# Mutating a nanobody against a DinB-like protein

The target was a DinB-like domain-containing protein from unclassified Acidobacteriota.

Target sequence: MKRPEAGEYAESYANYISKVPGTDILSVLEAQRLQMLHLFAGRSERDGSFRYAAGKWTVKEVLGHITDTERIFAYRALRIGRGDMTPLPGFEQDDFVRNGGFAARTLADLAEEFGAVRSASIALFRSFDEEAWSRRGIASQKEVTVRALGFVTAGHQIHHRMILEERYFPAIPRA

Starting nanobody, numbered sequentially rather than by an antibody scheme: EVQLVESGGGVVQPGGSLRLSCVASRIIVSITPMAWYRQTPGNQRDWLATISPNGKTYYADSVKGRFTVSRDNAKNTVYLQMNSLRPEDTALYYCRDMKKGYWGQGTLVTVSS

All structures and binding outcomes described here were computed, not measured.

## Step 1: I31N, M98F, K100R, G101D

These four mutations were predicted to weaken binding, so the starting design remained the running best. In CDR3, Met98 had rested against target Met85 and Arg136, and Phe98 additionally reached Gly137 and Ile138. However, the backbones of binder residues 98 and 99 lost their hydrogen bonds to target Arg136, and positions 100 and 101 no longer grazed it. Position 31 made no lasting contact in either form. The lost bonds may have outweighed the ring's wider reach.

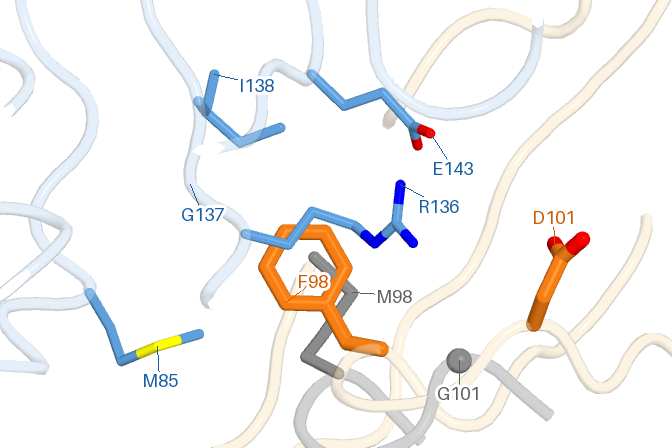
M98F and G101D near target Met85, Arg136 and Ile138, with old side chains gray, new ones orange and target residues blue. Here and below, any dashes link polar atoms that lie close in one sampled model; the text follows the consensus of the predictions, so the two can differ.

## Step 2: P33L, T50Y, Y58L, G101N

This set was predicted to be very harmful and was dropped. Binder Pro33 had leaned on target Met85, and Tyr58 had covered target Met85, Thr86 and Pro87, while Thr50 and Gly101 made only glancing contacts. The variant could not be placed reliably, so its contacts were unknown.

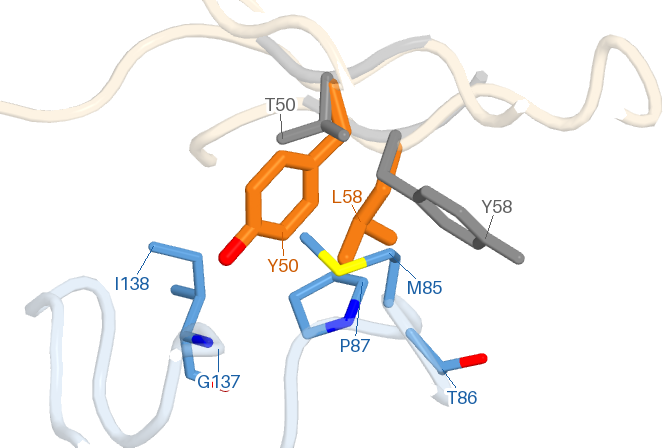
Y58L and T50Y overlaid on the earlier pose, near target Met85, Thr86 and Pro87.

## Step 3: P33F, T50D

Together, P33F and T50D were predicted to weaken binding greatly and were not kept. Both original residues had sat by target Met85, and no dependable binding geometry emerged without them. Crowding by the ring or a charge beside the nonpolar methionine could have been responsible.

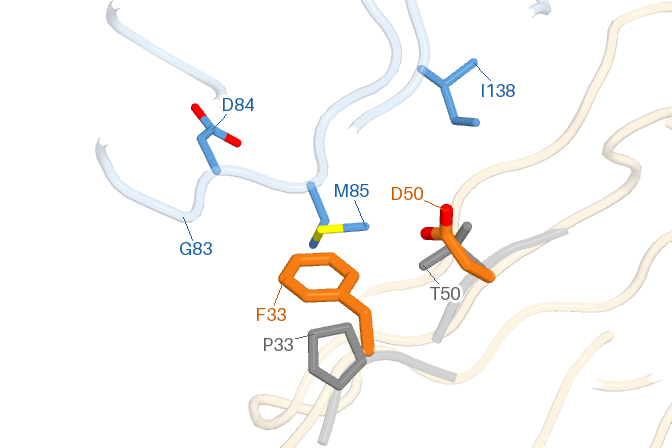
P33F and T50D overlaid on the earlier pose, near target Asp84, Met85 and Ile138.

## Step 4: I28T, S52F, K56R, M98F

This combination was predicted to strengthen binding and became the running best. In CDR2, Ser52 had only brushed target Met85, whereas Phe52 lay against both Met85 and Pro87. Phe98 again extended to target Gly137 and Ile138, this time with the backbone hydrogen bonds to Arg136 intact. Positions 28 and 56 had no steady partner before or after.

Elsewhere, binder Gln44 gained a hydrogen bond to the backbone of target Tyr9, and binder Arg96 settled against target Arg136. Target Met85 gained contact with binder Lys99 and lost it with Tyr58. The two rings plausibly helped by covering nonpolar surface, although no mutation was tested alone.

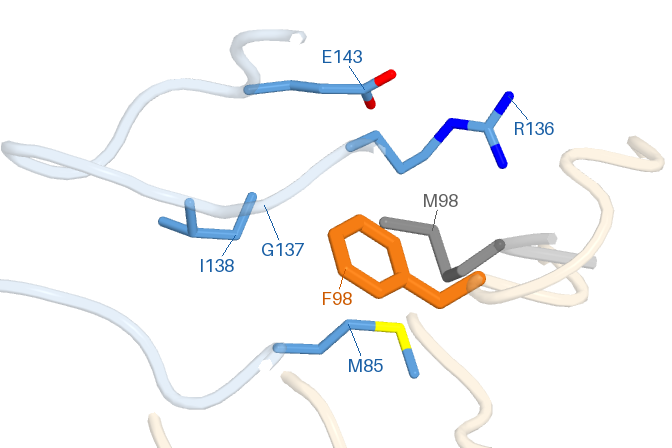
M98F beside target Met85, Arg136, Gly137 and Ile138.

## Step 5: F52L, R96T

The pair was predicted to be very harmful and was discarded. Leu52 kept the contact with target Met85 but not with Pro87. In CDR3, Arg96 had formed a salt bridge with target Glu143 and lain against target Arg136 despite their like charges. Thr96 did neither, and binder Lys99 lost its backbone hydrogen bond to Arg136. Any relief from charge repulsion apparently fell short of these losses.

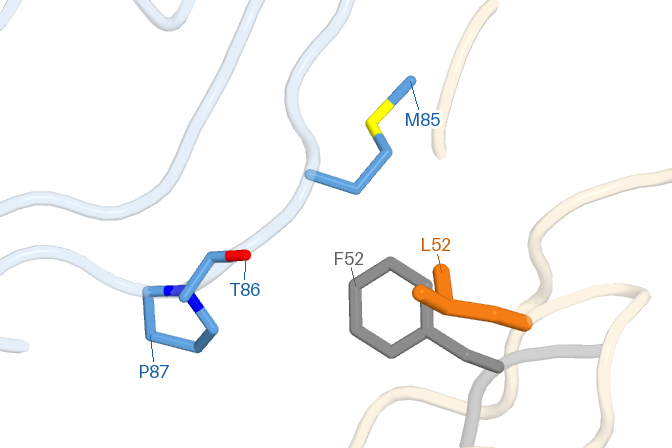
F52L beside target Met85, Thr86 and Pro87.

## Step 6: I31S, T57I

These two mutations were predicted to be helpful, and they joined those of step 4 in the running best. Neither position 31 in CDR1 nor position 57 in CDR2 held a stable contact with the target, before or after. The contacts did not explain the gain.

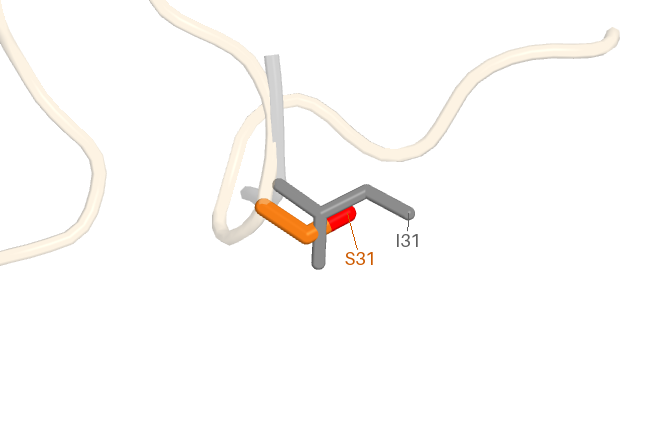
I31S, with no target residue near enough to be drawn.

## Step 7: P33Q, F52W, R96N, K99N

Binding was predicted to weaken sharply with this set, which was rejected. The original residues had between them engaged target Met85, Pro87, Arg136 and Glu143. The variant had no trustworthy placement, so the effects on the nonpolar contacts and the salt bridge could not be separated.

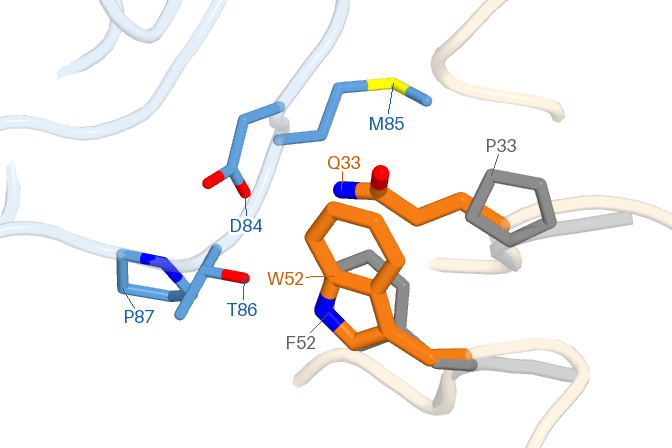
F52W and P33Q overlaid on the earlier pose, near target Met85 and Pro87.

## Step 8: N54G, G101N

N54G with G101N was predicted to be harmful, leaving the running best unchanged. Position 54 in CDR2 had no steady contact either way, and Asn101 skimmed target Arg136 as Gly101 had. With no explanation in the contacts, one possibility was that adding one glycine and removing another altered the loops' preferred shapes.

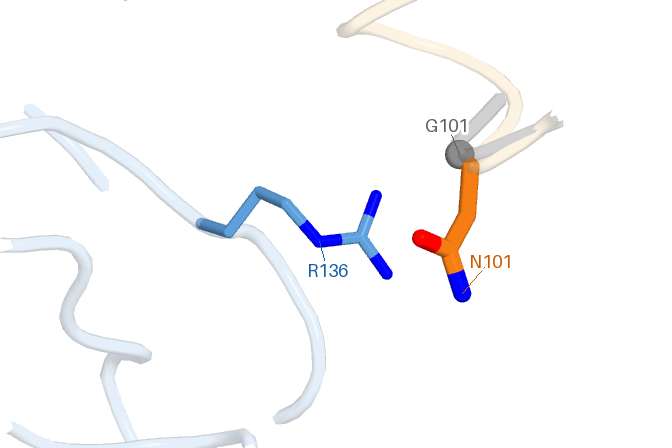
G101N beside target Arg136.

## Step 9: F52Y, Y58F, R96D, F98A

These mutations were predicted to weaken binding severely and were set aside. No reliable complex was obtained. Asp96 would put a negative charge where arginine had paired with target Glu143, and Ala98 would remove the ring covering target Met85 and Ile138. The subtler CDR2 changes beside target Pro87 could also have contributed.

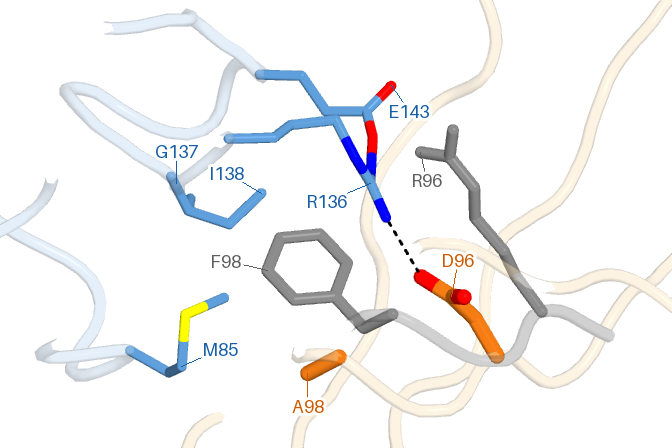
F98A and R96D with target Met85, Arg136, Ile138 and Glu143.

## Step 10: F98M, G101L

Restoring Met98 while adding G101L was predicted to be very harmful, and neither was kept. Where Phe98 had spanned target Met85 and Arg136 through Ile138, Met98 scarcely reached Met85. Leu101 now pressed against target Arg136, which lost its contact with binder Arg96 and its hydrogen bonds to the backbones of residues 98 and 99. Because Met98 had fitted in the starting design, the leucine may have helped unseat the loop.

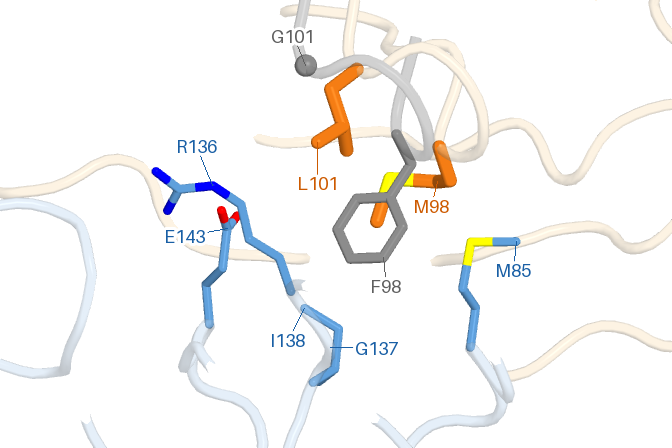
F98M and G101L near target Met85, Arg136 and Ile138.

## Step 11: S30E, F52Y, K100R, G101D

Much weaker binding was predicted for this set, so the running best stood. Tyr52 retained target Met85 but lost Pro87, positions 100 and 101 gave up their faint contact with target Arg136, and position 30 stayed unengaged. Binder Tyr58 regained target Met85 while Pro33 and Phe98 lost it, and a salt bridge between framework Asp46 and target Lys142 disappeared. Such scattered changes suggested that the whole nanobody had shifted.

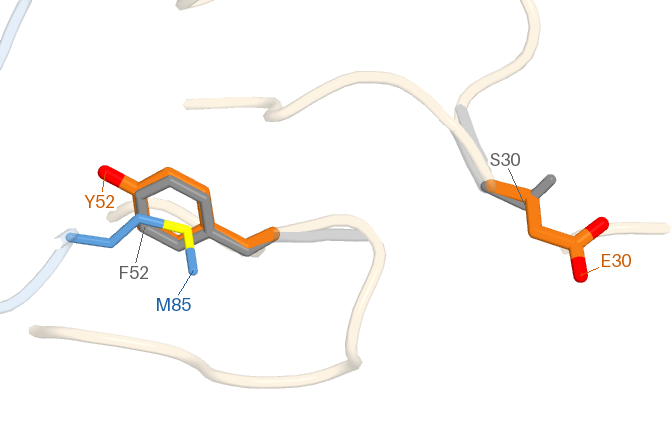
F52Y and S30E with target Met85, the old binder overlaid on the new pose.

## Step 12: F52Y, I57T, F98K, G101L

The four were predicted to be strongly harmful and were not carried forward. The variant's position on the target was uncertain. Both phenylalanines that had flanked target Met85 were replaced, and a charged Lys98 probably suited that patch poorly, though its effect was not isolated.

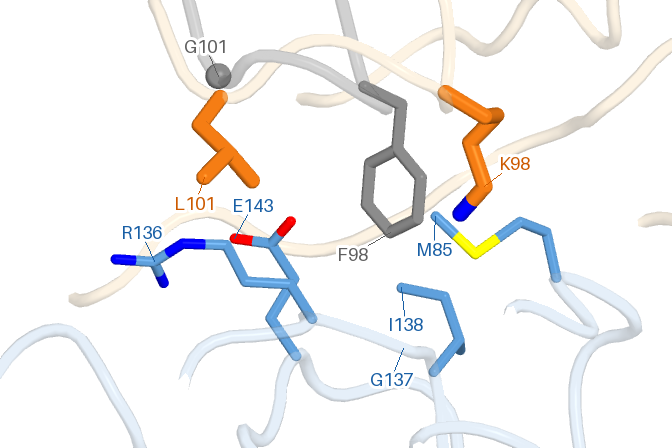
F98K and G101L with target Met85, Arg136 and Ile138.

## Step 13: P33I, F52L

This pair was predicted to weaken binding greatly and was dropped. Ile33 met target Met85 as proline had, but Leu52 again failed to reach Pro87. Target Arg136 also lost its contact with binder Arg96 and its hydrogen bond to the Phe98 backbone. Nonpolar character alone seemed insufficient here, and shape probably mattered too.

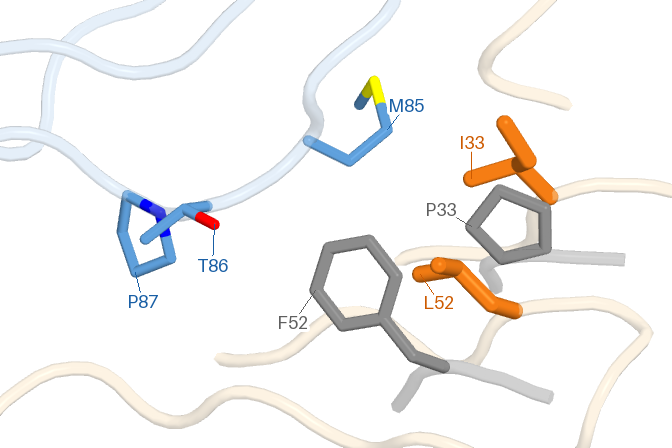
F52L and P33I beside target Met85, Thr86 and Pro87.

## Step 14: F98V, G101L

Combined, F98V and G101L were predicted to be very harmful and were discarded. The short Val98 touched only target Met85. As in step 10, Leu101 lay against target Arg136, while binder residues 96, 98 and 99 lost their hold on it.

In the framework, Tyr37 made fuller contact with target Glu143, and Trp47 gained backbone hydrogen bonds to target Gln141 as the Asp61 backbone lost its own. These gains evidently did not compensate.

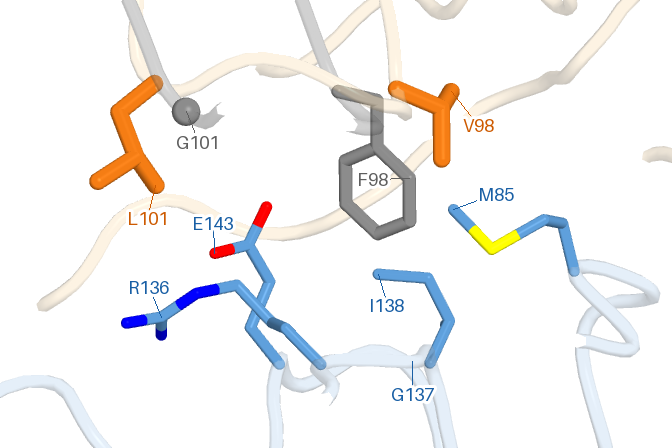
F98V and G101L near target Met85, Arg136, Ile138 and Glu143.

## Step 15: F98V, K99R

Binding was predicted to weaken markedly with this pair, and it was not kept. Val98 and Arg99 both contacted target Met85, but neither retained a backbone hydrogen bond to Arg136, and valine missed target Arg136 through Ile138. This happened with Gly101 in place, so the loop could lose its grip without Leu101.

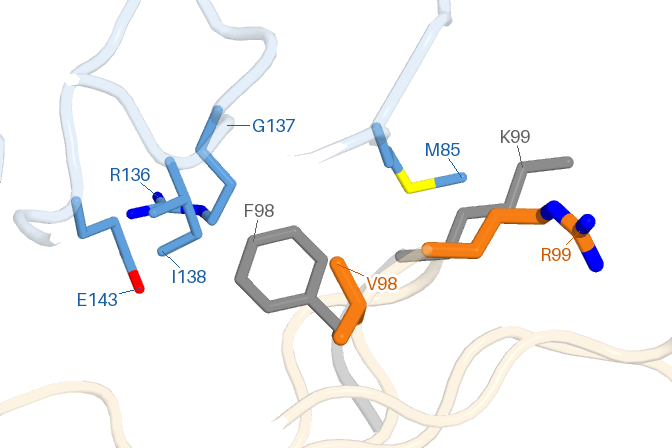
F98V and K99R near target Met85, Arg136 and Ile138.

## Step 16: P33S, F52L

These mutations were predicted to be highly harmful, and the running best was retained. Ser33 and Leu52 stayed against target Met85, but position 52 lost Pro87, as in every Leu52 variant. Binder Phe98 came away from target Arg136, and both CDR3 backbone hydrogen bonds to it vanished. Changes in CDR1 and CDR2 thus appeared to affect how CDR3 sat.

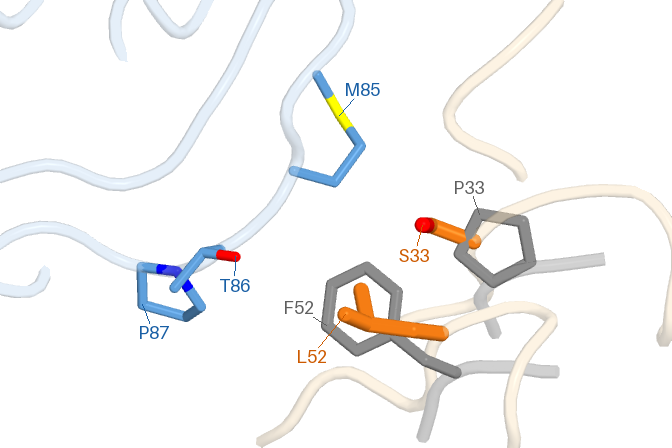
F52L and P33S beside target Met85, Thr86 and Pro87.

## Step 17: F52Y, F98K

F52Y with F98K was predicted to weaken binding greatly and was rejected. As in step 12, no credible pose was found, so this pair was disruptive even without I57T and G101L. Adding a hydroxyl and a charge where two nonpolar rings had flanked target Met85 was a likely cause.

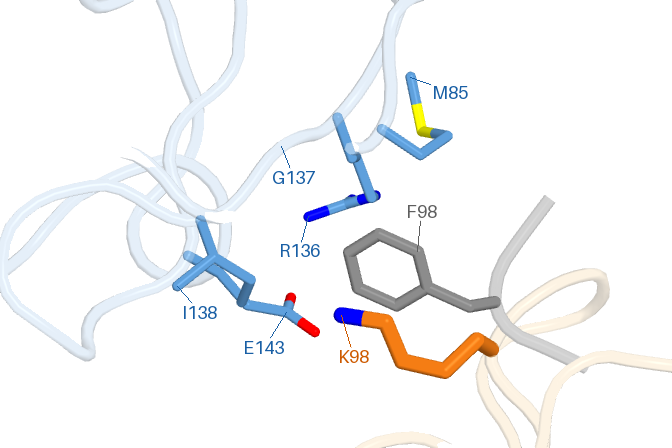
F98K with target Met85, Arg136, Gly137 and Ile138.

## Final design: I28T, I31S, S52F, K56R, T57I, M98F

The best design overall came from step 6. It was predicted to bind more strongly than the start, and its interface was modelled with confidence.

Final sequence: EVQLVESGGGVVQPGGSLRLSCVASRITVSSTPMAWYRQTPGNQRDWLATIFPNGRIYYADSVKGRFTVSRDNAKNTVYLQMNSLRPEDTALYYCRDFKKGYWGQGTLVTVSS

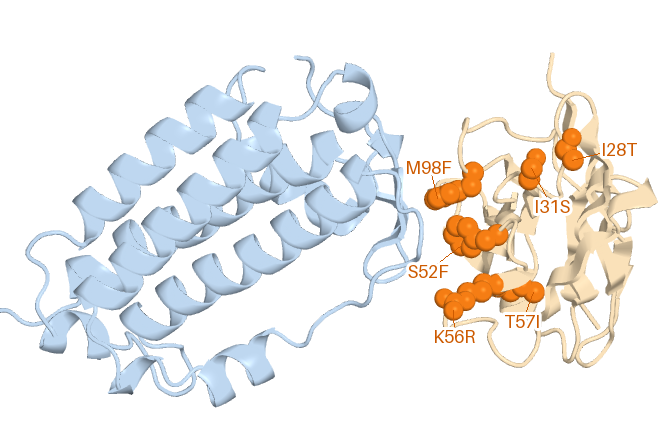
The final complex, with the target pale blue, the binder pale orange and side chains that differ from the start as orange spheres.

## What the target wanted from a binder

The predictions favored nonpolar rings around target Met85, Pro87 and Ile138. Binder Phe52 spanned Met85 and Pro87, and Phe98 covered Met85 and Arg136 through Ile138, supported by binder Pro33, Trp47 and Tyr58.

They also favored a positive Arg96 paired with target Glu143, and a CDR3 shape that let the backbones of residues 98 and 99 hydrogen-bond to target Arg136. Polar framework residues completed the modelled interface: Tyr37 with target Glu143, Asp46 with target Lys142, Asp61 with target Gln141, and Gln44 with the backbone of target Ala6, Tyr9 and Glu11.

The predictions argued against leucine or tyrosine at binder position 52, small or charged residues at 98, and replacing Pro33, Arg96 or Gly101. These mutations were always tested alongside others, so the advice rested on recurring patterns rather than isolated effects.